# Reading a minibinder interface with a rhodanese-like protein

The target is a rhodanese-like protein from Gammaproteobacteria.

Target sequence: MDLVAQAKQHIVEIDIDAAKNSLETSLILDVREAAEYTAGHLPGAFNIPRGVLEFKIGSHPDFQDKQDAHIIVYCQSGGRSALAAEVLNKMGFNNAVSMAGGFKAWTESGNEVV

Starting minibinder sequence: MMTDKEEYEYYAKELKKNPKETAEILKKELEEELGLKVEIYYEPEDDVMYFVVKDYILPAMSYPEMKLNGLFEEFKKFVLN

Backbone model:
């Protein structure tokens, strides 16, 4: 059974250009580990590692009462973030989407990293 | 005895060198802590070993990282409730 492939069938994925065009109107969620986030992340991204997402997001001050927000979820290459988007959708964050290709694709496209 | 930081760094290297064997070691430790069965799921597109426990799915490295960041006891309570 391929858990990531199944998640991708149930969630919305967006490409780098769509993410870039909606960056300022979206909450940006980096689900990589803290060390990855510290080494470089998308402008404005908050970090909640995939492994703690379900129990941390509800008390996170920037995500409280944000079930309707457009949330761009990303990881390194798109697998962890597909799983994250799936679980967020089940939790009521119905506008959470996964950025296909992740941080790798973002940086390879020459986009800003902070 | 290793510190949490030393343990994290050790397993980060070992998962790259010996991913299946290292994941099995971490799985066994996590099973002992939780008292629950843990399954391993390898995702080749990400090159990530995941643990599946009940319906919770997390990267294998999240376990030593949660210990390093002081989050493991909170995770344990969440999973067991």

All structures and binding changes here are computed predictions, not measurements.

## 1. D46L

Problem: What happens when leucine replaces an aspartate in a binder loop?

Solution: D46L is expected to hurt. The aspartate hydrogen-bonds to the backbone of target G79 and R80. Leucine's side chain cannot, which may explain why this design has no reliable placement.

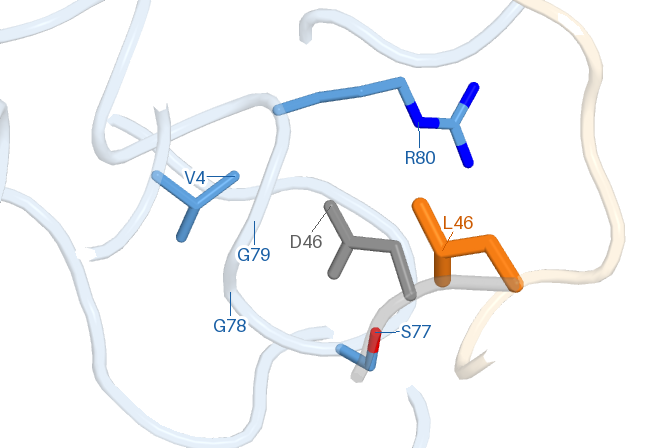
D46L, with the old side chain gray, the new one orange, and target V4 and S77 to R80 blue. Each close-up shows one of several predicted models, with close polar atoms joined by dashes; the description keeps to bonds found in a majority of the models.

## 2. I57V

Problem: Does a smaller side chain in the binder's third strand matter?

Solution: I57V leaves predicted binding about unchanged. Valine loses contact with target L83 but keeps target L3 and the backbone hydrogen bond to target R50, which apparently suffice.

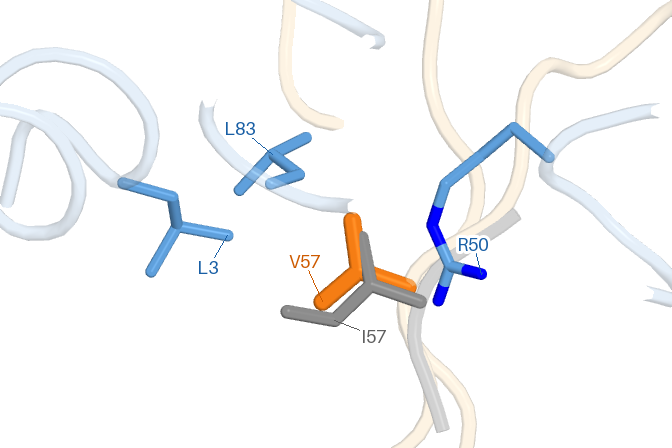
I57V beside target L3, R50 and L83.

## 3. Y56R

Problem: What does a positive charge do on that strand?

Solution: Y56R makes little difference to predicted affinity. Tyrosine rests against target E54, whereas arginine only grazes it despite their opposite charges. Elsewhere, binder D46 gains a salt bridge to target R80 while binder P59 loses touch with it, so gains and losses may cancel.

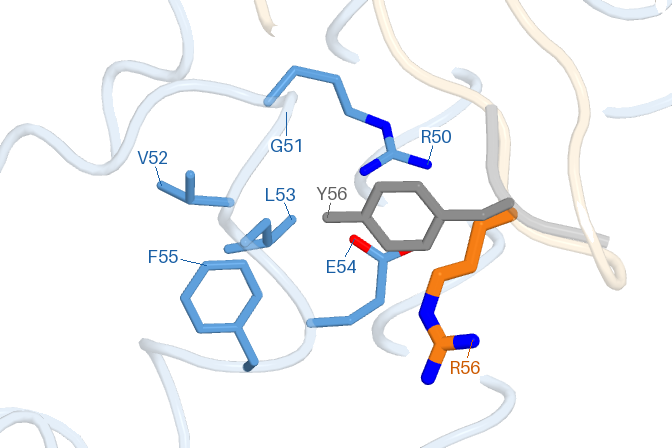
Y56R beside target R50 to F55.

## 4. L68Y

Problem: How does a new aromatic ring in the binder's third helix fare?

Solution: With L68Y, predicted binding holds level, probably because neither side chain contacts the target consistently. The starting design remains the parent.

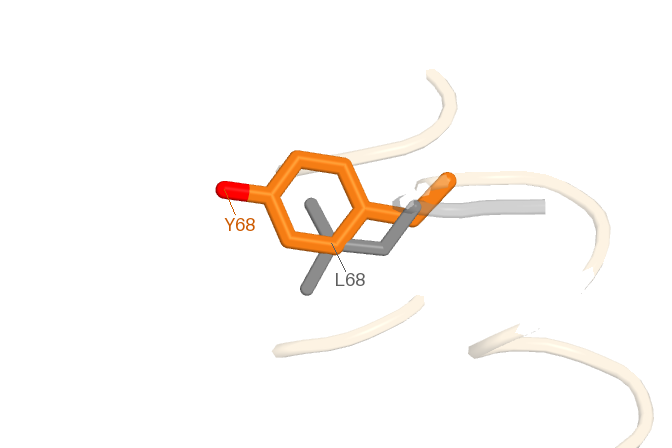
L68Y, with no target residue near enough to draw.

## 5. F78Y

Problem: Does one added hydroxyl in the binder's fourth helix matter?

Solution: F78Y increases predicted affinity, and this design becomes the parent. Both rings lie against target E54 and F55. The hydroxyl may suit the polar surroundings of the glutamate, but the contacts show no difference.

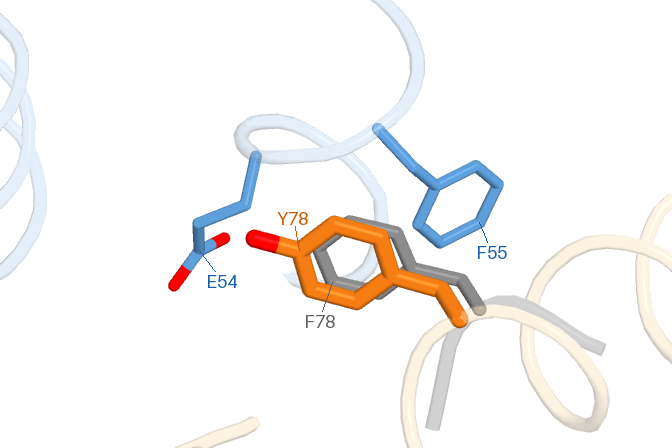
F78Y beside target E54 and F55.

## 6. E74W+Y78L

Problem: What if that helix gains a ring at one position and gives one up at another?

Solution: Predicted binding is far weaker with E74W+Y78L. In the parent, both positions touch target F55, and binder E74 forms a salt bridge with target K56. The new design cannot be placed confidently; the lost charge, the lost ring or tryptophan's bulk could each be responsible.

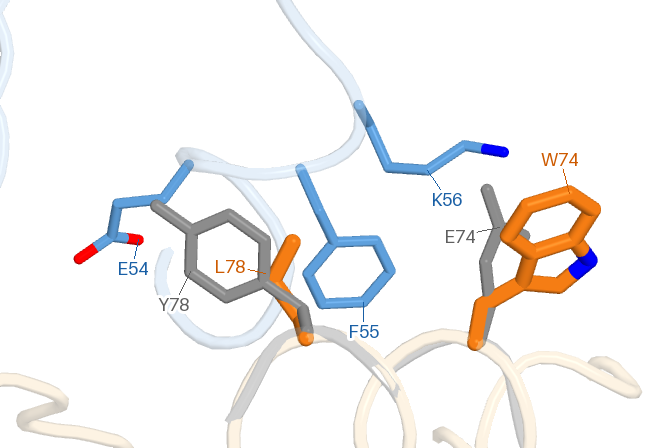
E74W+Y78L laid onto the parent's pose, with target E54, F55 and K56.

## 7. Y50D

Problem: How does an acid fare in the binder's second strand?

Solution: Y50D reduces predicted binding. Tyrosine lies against target R80 and L83 and hydrogen-bonds to the R80 backbone, while aspartate merely brushes L83. Lost nonpolar coverage probably outweighs the hydrogen bonds gained elsewhere.

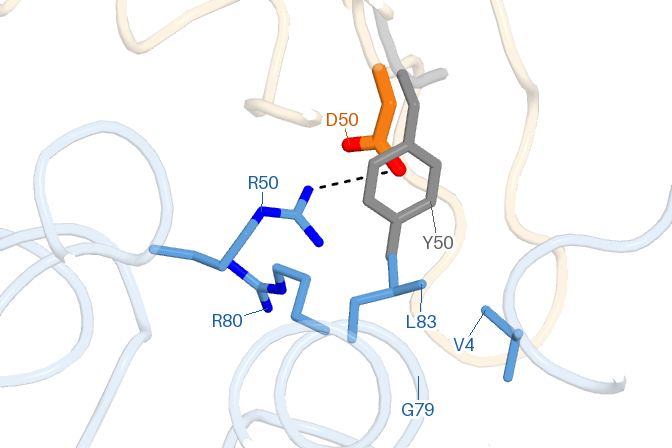
Y50D beside target R50, G79, R80 and L83.

## 8. Y50M+I57M

Problem: What do two methionines do in the binder's second and third strands?

Solution: Y50M+I57M improves predicted binding and gives the next parent. Binder M57 keeps isoleucine's contacts, while M50 only skims target R50, R80 and L83. Binder E45 and D46 gain hydrogen bonds to the target backbone at G79 and S77, respectively. Flexible side chains may let that loop settle, but neither replacement can be credited alone.

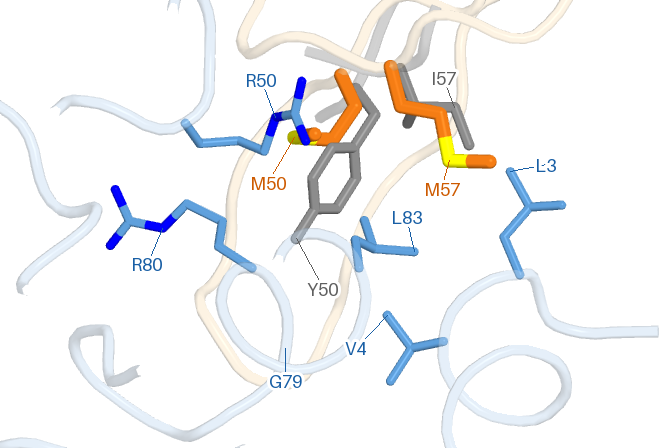
Y50M+I57M beside target L3, R50, R80 and L83.

## 9. L58F

Problem: What follows from a larger hydrophobic side chain in the third strand?

Solution: Predicted affinity decreases sharply with L58F. Either residue makes only glancing contact with target G51. Elsewhere, binder Y41 loses contact with target V4, and binder Y56 with target F55, suggesting that the ring disturbs the fit indirectly.

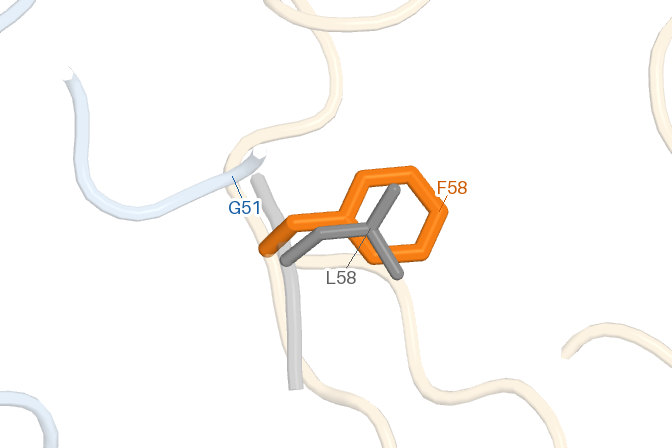
L58F beside target G51.

## 10. E45I

Problem: What happens when a charged residue in the binder's loop turns hydrophobic?

Solution: E45I is expected to help, and it joins the parent. Glutamate's salt bridge with target K8 and its hydrogen bonds disappear. Isoleucine instead nestles against target S77, G78 and G79, and binder D46 adds contact with S77 and G79. Close fit seems to matter more than the charge pair along this glycine-rich loop.

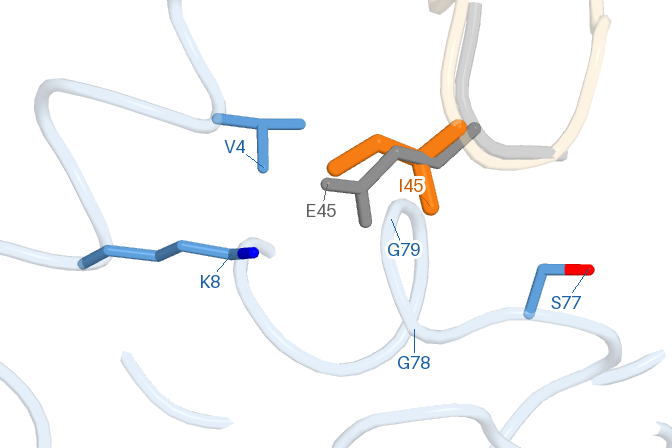
E45I beside target V4, K8 and S77 to G79.

## 11. D46S+E74K

Problem: What if two binder acids become serine and lysine?

Solution: D46S+E74K greatly reduces predicted binding, and no dependable pose emerges. The parent's D46 hydrogen-bonds to the backbone of target S77, G79 and R80 and forms a salt bridge with R80. Short, neutral serine probably cannot sustain that network, though lysine near target K56 may also contribute.

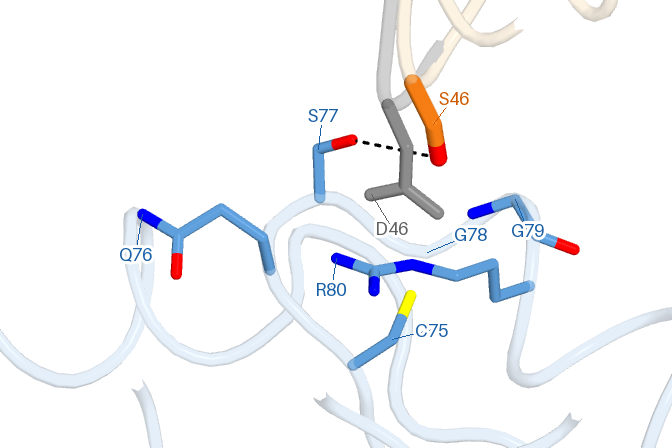
D46S beside target C75 to R80.

## 12. D46E+E74N

Problem: What if binder position 46 stays acidic but lengthens, while 74 turns neutral?

Solution: Predicted binding is much weaker with D46E+E74N, and the placement is uncertain. Glutamate may be too long for the target loop that holds aspartate. Asparagine could also weaken the contact with target F55, so the cause is not isolated.

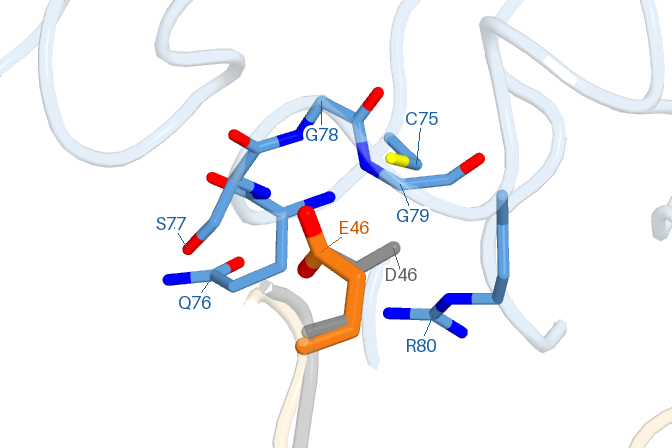
D46E laid onto the parent's pose, with target C75 to R80.

## 13. Y78F

Problem: How does the current parent respond to losing the hydroxyl at position 78?

Solution: Y78F causes a large decrease in predicted affinity. Phenylalanine still meets target E54 and F55, so these contacts do not explain the drop, but the preference for tyrosine agrees with design 5.

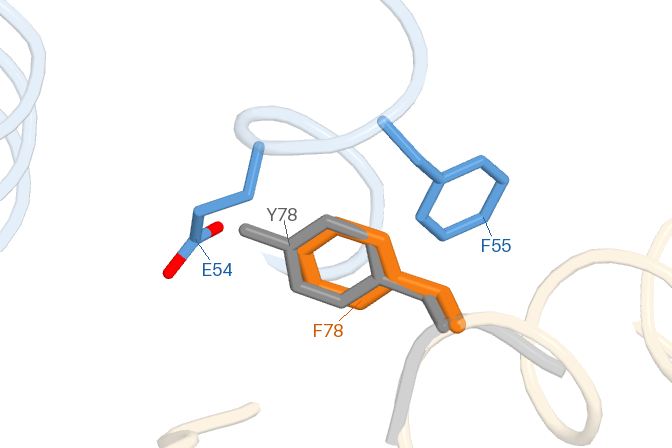
Y78F beside target E54 and F55.

## 14. Y78Q

Problem: How does a polar side chain without a ring fare there?

Solution: Y78Q is expected to hurt badly. Glutamine keeps contact with target F55 but loses E54, and binder Y56 loses its hold on target G51. Together with Y78F, this suggests that the position needs both ring and hydroxyl.

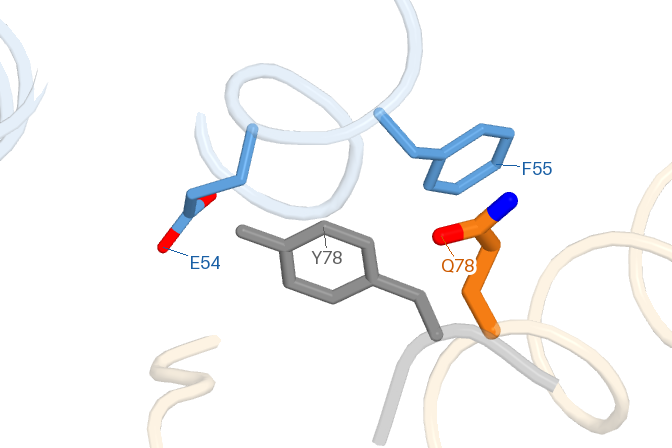
Y78Q beside target E54 and F55.

## 15. Y41V

Problem: What happens when valine replaces a tyrosine in the binder's first strand?

Solution: Predicted binding is essentially unchanged by Y41V, so the parent stays. Tyrosine touches and hydrogen-bonds to target D2, L3 and V4, while valine reaches only L3. New contacts from binder I45 to target V4 and binder V52 to target L3 may compensate.

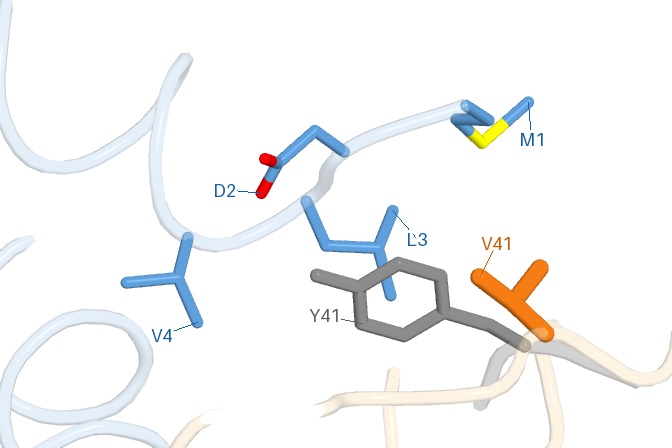
Y41V beside target M1 to V4.

## 16. Y41I

Problem: What about isoleucine at the same position?

Solution: Predicted affinity decreases with Y41I. Like valine, isoleucine touches only target L3 and gives up tyrosine's hydrogen bonds, so that loss cannot explain their different outcomes. Its extra carbon may fit less comfortably, though the contacts do not show this.

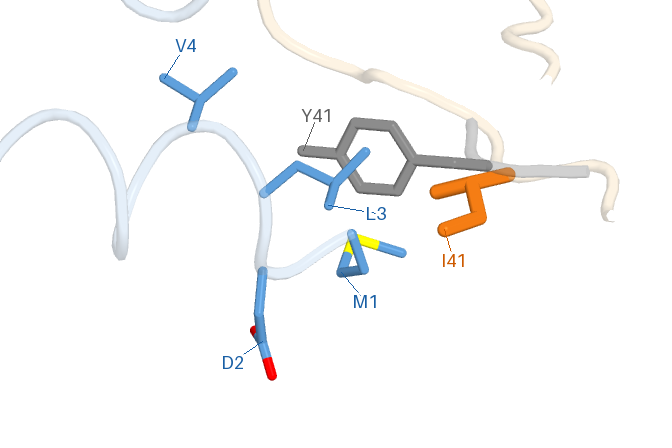
Y41I beside target M1 to V4.

## 17. E43D

Problem: Does shortening an acid in the first strand matter?

Solution: E43D leaves predicted affinity about the same and is not carried forward. Aspartate keeps the contacts with target V4 and G79 and adds a hydrogen bond to the target R80 backbone. Binder D46 sits less closely against target S77, perhaps offsetting that gain.

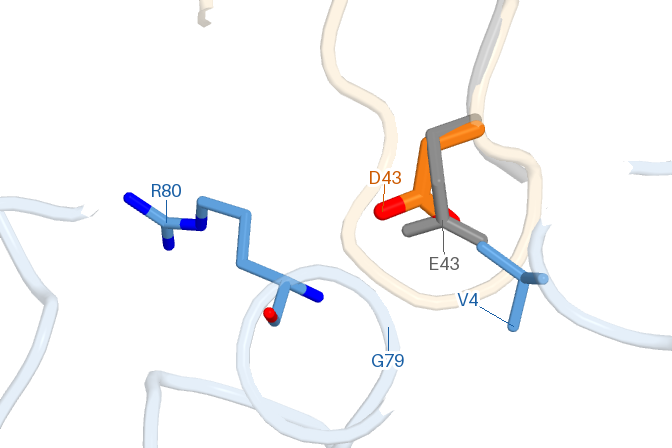
E43D beside target V4, G79 and R80.

## What this target wants from a binder

The best design carries E45I+Y50M+I57M+Y78 in place of the starting E45, Y50, I57 and F78, and its predicted binding is far stronger than the start's.

Final sequence: MMTDKEEYEYYAKELKKNPKETAEILKKELEEELGLKVEIYYEPIDDVMMFVVKDYMLPAMSYPEMKLNGLFEEFKKYVLN

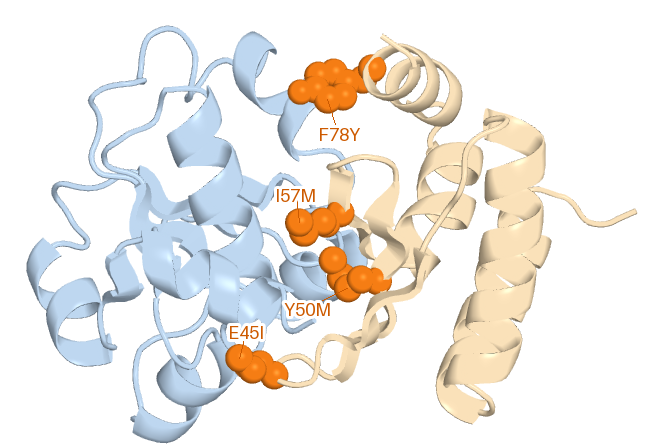
The final complex, with the target pale blue, the binder pale orange and side chains that differ from the start as orange spheres.

At the target's S77 to R80 loop, the predictions favor aspartate at binder position 46, whose short acidic side chain meets both backbone and arginine. Every design that replaces it has weaker predicted binding, although only D46L tests it alone. Next door at 45, hydrophobic isoleucine is preferred to glutamate.

Against target E54 and F55, the predictions favor tyrosine at binder position 78 over phenylalanine or glutamine. Binder Y56, E74 and F75 share this patch. Keeping E74 is prudent, but its own contribution is never isolated.

Near target L3 and L83, the predictions favor uncharged, largely nonpolar side chains, with methionines at binder positions 50 and 57 the best pair tried. Position 41 accepts tyrosine or valine. They disfavor isoleucine at 41, aspartate at 50 and especially phenylalanine at 58, where added bulk is costly even with little direct target contact.